Client: The target is a PqqD family protein from Paracoccus: MILQLGSVDFCRKVQILAYIPSPDCVACDMEEGIAILDLHSNTYFSLDPVGASVWRAIEASPSTLDDLARGIAGEYDVTPEVCRPDIAGLLDDMMQHGLVRTA

The starting antibody Fv, numbered sequentially along each chain, is: VH: QITLKESGPTLVKPTQTLTLTCTVSGFSLTDYSVNWIRQPPGKALEWLGVISYTDLIAYNAAFMSRLTITKDNSKNQVVLTMNNMDPVDTATYYCARWDPGYTPGVLDYWGQGTLVTVSS VL: DIQMTQSPSSLSASVGDRVTITCKASQDIDNKLAWYQQKPGKAPKLLIYDASSRFTGVPDRFSGSGYGTDFTFTISSLQPEDIATYFCQQNYEYPPTFGQGTKLEIK

Structure prediction before any mutation:
């Protein structure tokens, strides 16, 4: 499930896809990011400050890649075009690890 | 050409902190994820954790209170820190990589490993 | 955690023999199983992934099969350089877990 390969490539091609947190993940704020426990796999994840901002946005409401790129761009004073590729890679990685999924 | 090499102390006393460094060559830490695995003498391999190409870190819950994994992409180094070592932690420690985009969770290249003995 | 159980624990065979090792998962893992070879004092090497796909540079005599919970690794004609411990690993879910290994010796 968490490590499955095939579903990620298809999801990256659809701009209107919204991301939501996986149902069994519980998050805790840390000094420099967040920690997430996946209750299904009993696996502990650590996200840095950018990852924490992405997670918090998704946790608050279903968010598209474009939504997240605009939010991070405003937060870090960069353009959405500059940060969009990095956020897309992070979302793919989070999906591969089972932290997020598409709605 | 792809290599991973573990370095650090081979003898640690109980309660001390172990720090191991995995130095990689032939690939970028911004493209591949690096795992730490250990093998106690005569026992099965145990996965400890992974630091991903996006700096996401996953830990085996059995060790999470004692483990920290960090990396420095510019130095090609991944560092494992394990607190409060005990004789049961005696094992050969390996770093190994996986390709997150093609075969996630499959450890395609491994280091030679370094034996860490925890003894008084 | 998904437990991986290998059979046999050890095996002796002659050069040219067909060798079969099995791996059983405690739950359905689809085809998410890898096989590794570890020679004494050396790092493990990946042989098979996705139950049956051969990794780059791995000789044709090595093969794998299975789906679900029961998996088989085969060496079609044993060579002297195949002395090693072989182990399976599931990559279906965290934590990835390993079989205890099968030590293969030449008679």
């Amino acid at each position: 499930m968490i490590l499955q390969l095939g579903s990620v490539d298809f999801c990256r091609k659809v701009q209107i896809l919204a991301y939501i947190p996986s149902p069994d993940c519980v998050a805790c704020d840390m000094e420099e990011g967040i920690a997430i426990l996946d209750l299904h796999s009993n696996t502990y994840f650590s996200l840095d400050p950018v990852g924490a901002s992405v997670w918090r946005a998704i946790e608050a409401s279903p968010s598209t890649l474009d939504d997240l790129a605009r939010g991070i761009a405003g937060e870090y004073d960069v353009t959405p075009e500059v940060c969009r590729p990095d956020i897309a890679g992070l979302l793919d990685d989070m999906m591969q690890h089972g932290l997020v999924r598409t709605a | 050409q792809i290599t991973l090499k573990e370095s650090g102390p081979t003898l640690v006393k109980p309660t001390q902190t172990l720090t191991l460094t995995c130095t990689v060559s032939g690939f970028s830490l911004t493209d591949y994820s690096v795992n730490w695995i250990r093998q106690p003498p005569g026992k099965a391999l145990e996965w400890l954790g992974v630091i991903s190409y996006t700096d996401l870190i996953a830990y085996n819950a059995a060790f999470m209170s004692r483990l920290t994994i960090t990396k420095d992409n510019s130095k090609n180094q991944v560092v494992l820190t394990m607190n409060n070592m005990d004789p049961v932690d005696t094992a050969t420690y390996y770093c190994a990589r996986w390709d997150p985009g093609y075969t996630p969770g499959v450890l395609d290249y491994w280091g030679q490993g370094t034996l860490v003995t925890v003894s008084s | 955690d998904i437990q991986m159980t290998q059979s046999p624990s050890s095996l002796s065979a002659s050069v040219g023999d067909r060798v079969t090792i099995t791996c059983k998962a405690s739950q359905d893992i689809d085809n998410k199983l890898a096989w590794y070879q570890q020679k004494p004092g050396k790092a493990p090497k990946l042989l098979i992934y996705d139950a049956s796909s051969r990794f780059t540079g791995v000789p044709d005599r090595f093969s794998g099969s299975g789906y679900g919970t029961d998996f088989t690794f085969t060496i079609s004609s044993l060579q002297p350089e195949d002395i090693a411990t072989y182990f399976c690993q599931q990559n279906y879910e965290y934590p990835p877990t390993f079989g205890q290994g099968t030590k293969l010796e030449i008679k």

Consultant: Structures and outcomes here are all computed, with each effect scored from a prediction and nothing measured in a lab.

Client: What happens with heavy Y59N + heavy P104E + light E93D?

Consultant: Heavy Tyr59 pairs backbones with target Tyr44 and rests against it, heavy Pro104 touches target Leu5 and Gln96, and light Glu93 hydrogen-bonds to target His40. Predicted affinity falls, so the start remains the current lead. No reliable binding arrangement emerges, and no single change can be blamed.

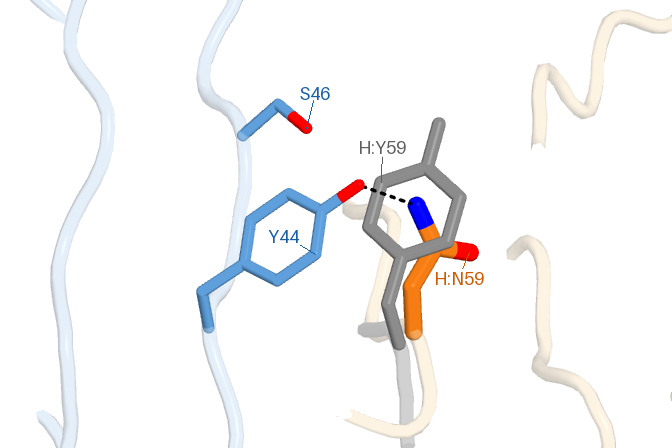
Heavy Y59N near target Tyr44 and Ser46, with the old side chain gray, the new one orange and target residues blue. The close-ups each come from a single predicted structure, whose polar contacts are dashed; the text counts only contacts that most of the models share.

Client: And heavy S33N?

Consultant: Ser33, in CDR-H1, has no steady contact with the target. Predicted affinity rises, making this the current lead. Asparagine just grazes target Asp93, Gln96 and His97, so its longer polar side chain may complement that helix.

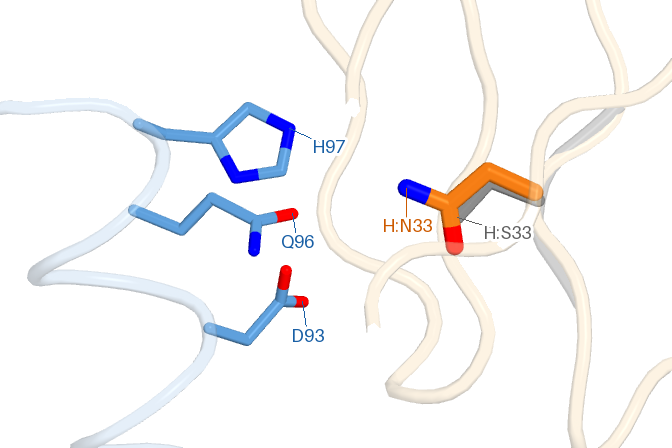
Heavy S33N with target Asp93, Gln96 and His97.

Client: What about heavy Y53A + L56N + Y59L?

Consultant: All lie in CDR-H2. Tyr53 contacts target Gly89 and Asp93, Leu56 nestles among target Phe45, Leu47, Met94 and His97, and Tyr59 pairs with target Tyr44. The mutant is far inferior by the score and cannot be placed confidently. Putting polar asparagine in a greasy pocket is a plausible cause, though not an isolated one.

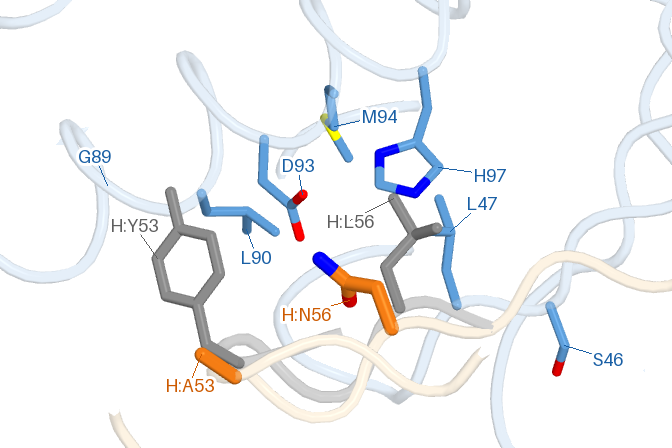
Heavy L56N + Y53A overlaid on the earlier pose, with target Leu47, Gly89, Asp93 and Met94.

Client: What does heavy L56I do?

Consultant: It reshapes that same leucine, between target Phe45 and the helix. Predicted affinity rises sharply, and the change is kept. Isoleucine gives up target Phe45, retains Leu47, Met94 and His97, and adds Leu90, Asp93 and Leu99. Branching nearer the backbone probably fits this pocket better, although heavy Ala61 loses touch with target Asn42.

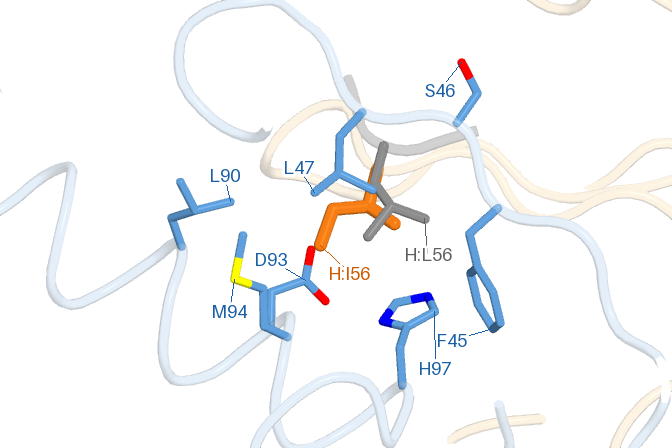
Heavy L56I among target Phe45, Leu47, Leu90, Met94 and His97.

Client: How does heavy S52D fare?

Consultant: Ser52, in CDR-H2, hydrogen-bonds to target Asp93. The change is expected to reduce affinity and is dropped. Aspartate bonds to target His97 but sits against Asp93, and the antibody shifts. Repulsion between the negative charges likely outweighs the new bond.

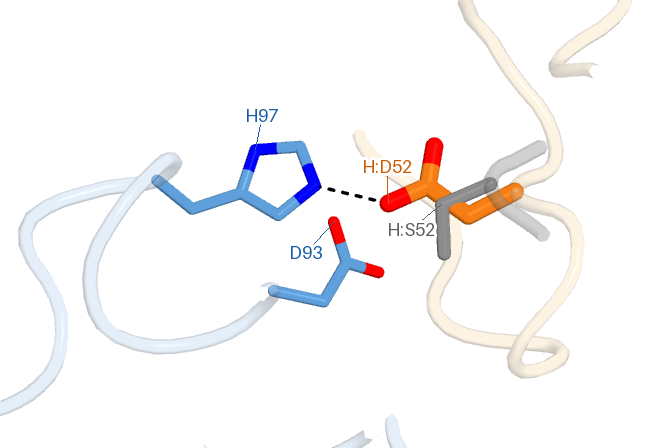
Heavy S52D beside target Asp93 and His97.

Client: And heavy Y59F?

Consultant: Tyr59 lies against target Tyr44, their backbones hydrogen-bonded. Predicted affinity is about level, so tyrosine stays. Phenylalanine preserves both interactions, suggesting that the hydroxyl contributes little.

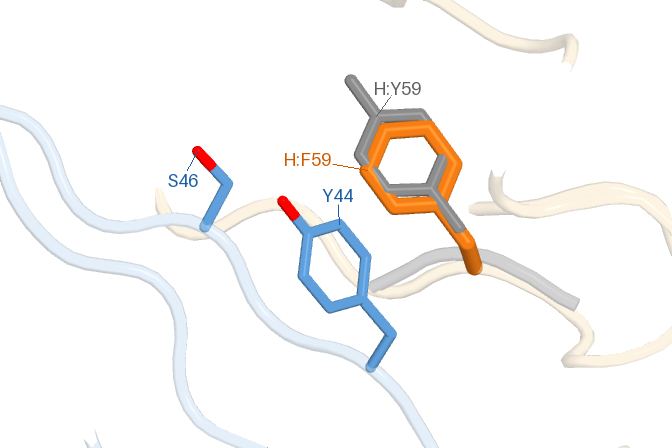
Heavy Y59F with target Tyr44 and Ser46.

Client: What about light Y94I?

Consultant: Tyr94, in CDR-L3, touches target Ile2, Thr43, Phe45 and His97, and hydrogen-bonds to that histidine. Predicted affinity falls steeply. Isoleucine reaches only Thr43 and His97 and cannot form the bond, while heavy Ile56 loses target His97 and Leu99. A short, branched, nonpolar side chain seems ill-suited here.

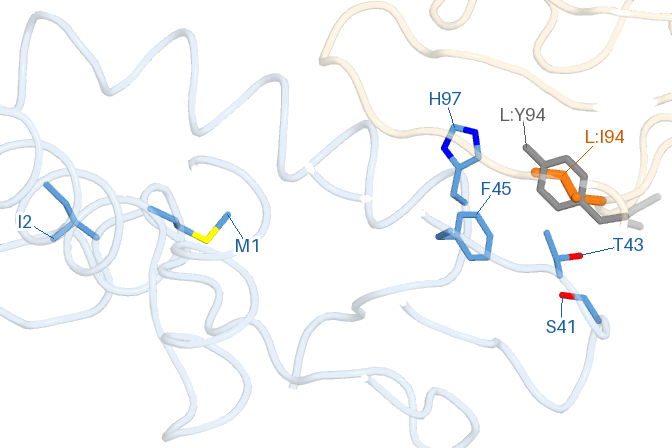
Light Y94I with target Ile2, Thr43, Phe45 and His97.

Client: What comes of light P96L?

Consultant: Pro96, also in CDR-L3, makes no lasting target contact. The mutant is superior by the score and becomes the current lead. Leucine makes none either, so direct contacts don't explain the result. The effect may be indirect: heavy framework Ala61 now pairs backbones with target Asn42, though heavy Ile56 loses target Leu99.

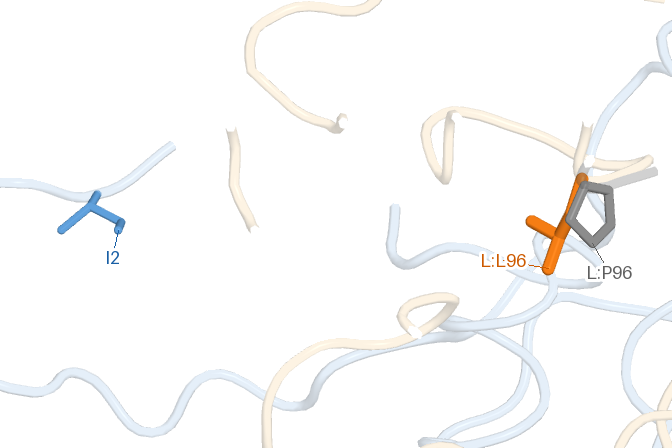
Light P96L with target Ile2.

Client: And heavy D55N + heavy L107I + light E93R?

Consultant: Heavy Asp55, in CDR-H2, sits near the similarly charged target Asp48. Heavy Leu107, in CDR-H3, has no steady target contact, and light Glu93 bonds to target His40. Together the changes are expected to enhance affinity, and all are carried forward. Heavy Asn55 touches and hydrogen-bonds to Asp48, heavy Ile107 stays off the target, light Arg93 only brushes His40, and heavy Ile56 regains target Leu99. Trading repulsion for a hydrogen bond is the likeliest reason, but no mutant tests that alone.

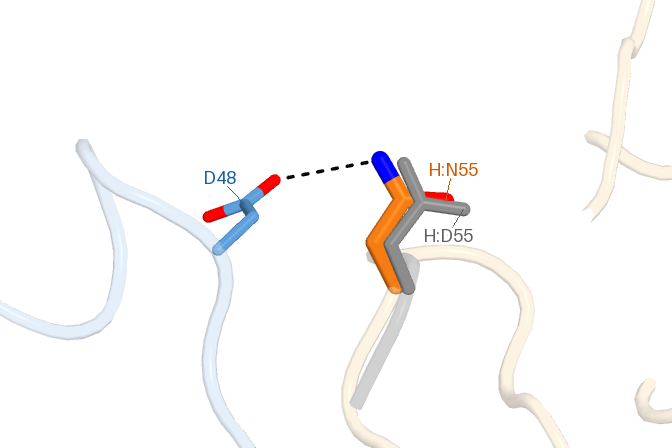
Heavy D55N beside target Asp48.

Client: How about heavy P100S + light R93W + light Y94I?

Consultant: The backbone of heavy Pro100, in CDR-H3, bonds to target Gln96. Light Arg93 skims target His40, and light Tyr94 meets target Thr43, Phe45 and His97. Predicted affinity falls a long way, with no dependable pose. Light Y94I was damaging alone and probably contributes, but the others may too.

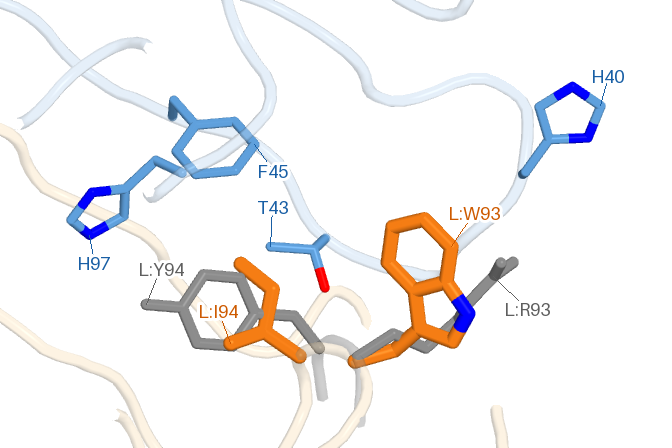
Light Y94I + R93W overlaid on the earlier pose, with target His40, Thr43, Phe45 and His97.

Client: What does heavy T54A do?

Consultant: Thr54, in CDR-H2, leans on target Leu90 and Asp93, hydrogen-bonding to the latter. The mutant is comparable by the score, and threonine stays. Alanine touches both without the bond. Heavy Tyr53 may compensate, since it gains contact with target Gly89 and a bond to the Asp93 backbone.

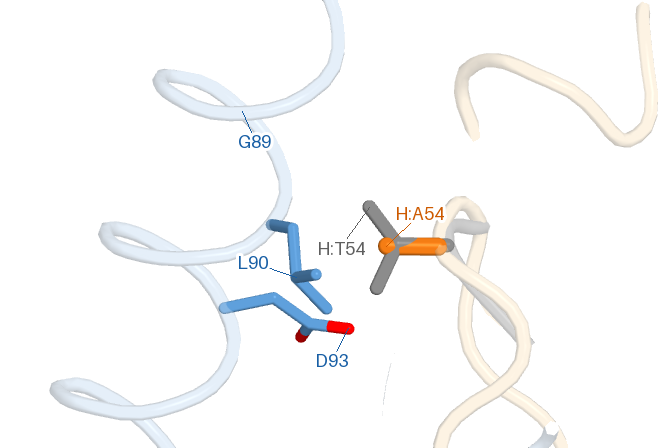
Heavy T54A with target Gly89, Leu90 and Asp93.

Client: And light Y94F?

Consultant: Tyr94 rests on target Thr43, Phe45 and His97 and bonds to the histidine. This change is expected to reduce affinity. Phenylalanine keeps the packing but lacks the hydroxyl, which points to the hydrogen bond as the missing piece.

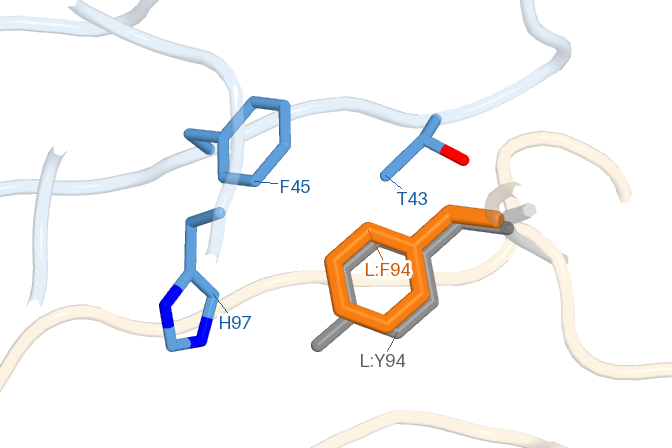
Light Y94F with target Thr43, Phe45 and His97.

Client: What about heavy Y53M + heavy T54M + light Y94V?

Consultant: Heavy Tyr53 and Thr54 both meet target Asp93, with Thr54 also on Leu90, while light Tyr94 bonds to target His97. By the score, the mutant is greatly inferior. Its placement is uncertain, so new contacts can't be read. Valine may share isoleucine's shortcomings at light 94, and the methionines might fit the helix poorly.

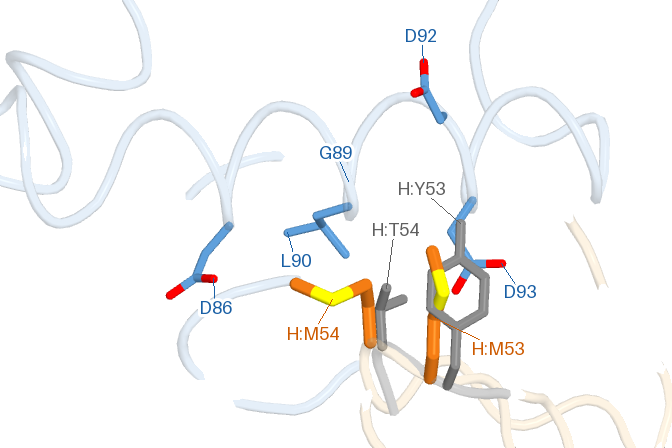
Heavy T54M + Y53M near target Gly89, Leu90, Asp92 and Asp93.

Client: How does heavy S52G fare?

Consultant: Ser52 still hydrogen-bonds to target Asp93 in the current lead. Predicted affinity falls. Glycine holds no steady contact, so the lost bond is the probable cost, perhaps along with a looser loop.

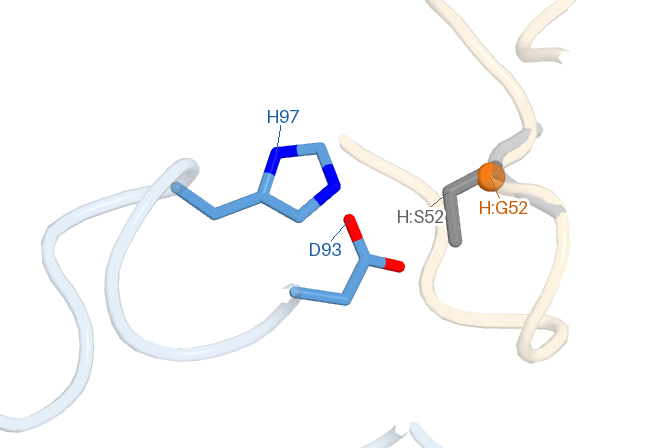
Heavy S52G with target Asp93 and His97.

Client: And light Y94K?

Consultant: This removes the ring lying against target Thr43, Phe45 and His97. Predicted affinity is essentially unchanged, and tyrosine is retained. Lysine touches Thr43 and hydrogen-bonds to His97, which also gains a bond from heavy Ser52. Set beside phenylalanine and isoleucine, this suggests that reaching His97 with a polar group matters more than having a ring.

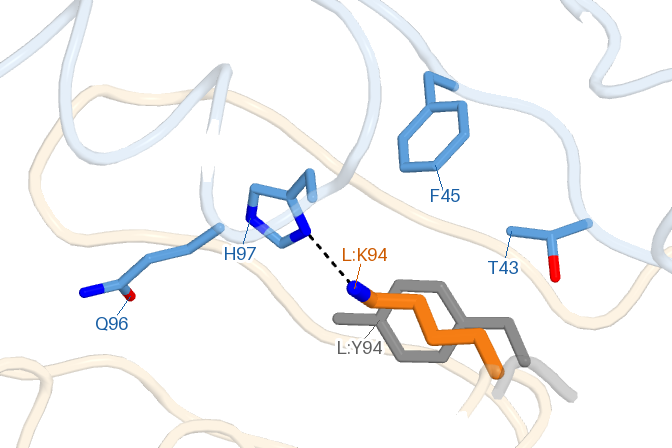
Light Y94K with target Thr43, Phe45, Gln96 and His97.

Client: What happens with heavy S52V?

Consultant: Again the serine bonded to target Asp93 is replaced. The change is expected to reduce affinity severely. Valine presses on target Asp93 and His97 without hydrogen bonding, and heavy Ile56 loses target Leu99. Aspartate, glycine and valine all forfeit the bond to Asp93, and valine probably also crowds that charge with nonpolar bulk.

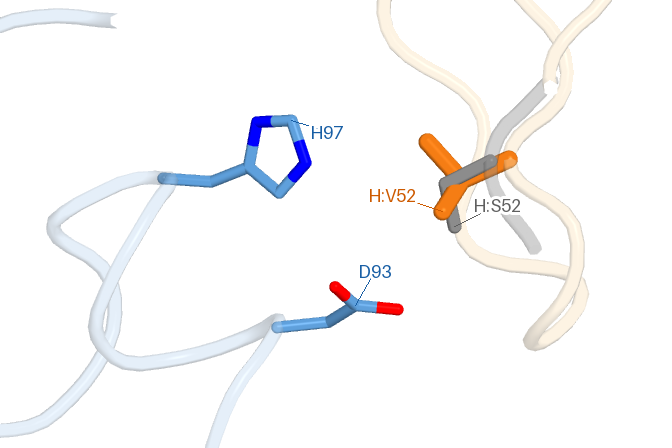
Heavy S52V beside target Asp93 and His97.

Client: Which design ranks highest overall?

Consultant: The one carrying heavy S33N + D55N + L56I + L107I and light E93R + P96L. Its predicted affinity is far above the start's, and its interface is confidently modelled: VH: QITLKESGPTLVKPTQTLTLTCTVSGFSLTDYNVNWIRQPPGKALEWLGVISYTNIIAYNAAFMSRLTITKDNSKNQVVLTMNNMDPVDTATYYCARWDPGYTPGVIDYWGQGTLVTVSS VL: DIQMTQSPSSLSASVGDRVTITCKASQDIDNKLAWYQQKPGKAPKLLIYDASSRFTGVPDRFSGSGYGTDFTFTISSLQPEDIATYFCQQNYRYPLTFGQGTKLEIK

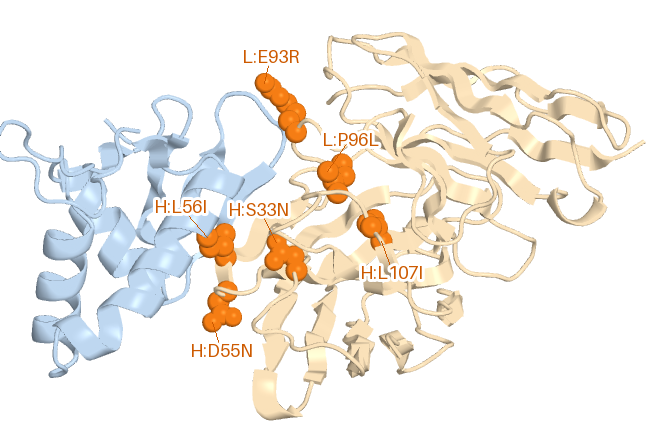
The whole final complex, target pale blue and binder pale orange, with side chains that differ from the start as orange spheres.

Client: So what does this target want from a binder?

Consultant: The predictions favor an interface built around CDR-H2. Heavy Ile57 and Tyr59 pair backbones with the target strand at Ser46 and Tyr44, and phenylalanine serves about as well at heavy 59. Heavy 56 prefers isoleucine to leucine in the hydrophobic pocket between strand and helix.

Around that core, they favor small, polar serine at heavy 52 for target Asp93, threonine or alanine at heavy 54, and a long hydrogen-bonding side chain, tyrosine or lysine, at light 94 for target His97. Asparagine at heavy 33 and leucine at light 96 also help, with little or no direct contact. Neutral asparagine at heavy 55 looks suited to target Asp48, though it appears only in combination.

They argue against acidic side chains facing the target's aspartates, glycine or valine at heavy 52, and purely nonpolar side chains at light 94.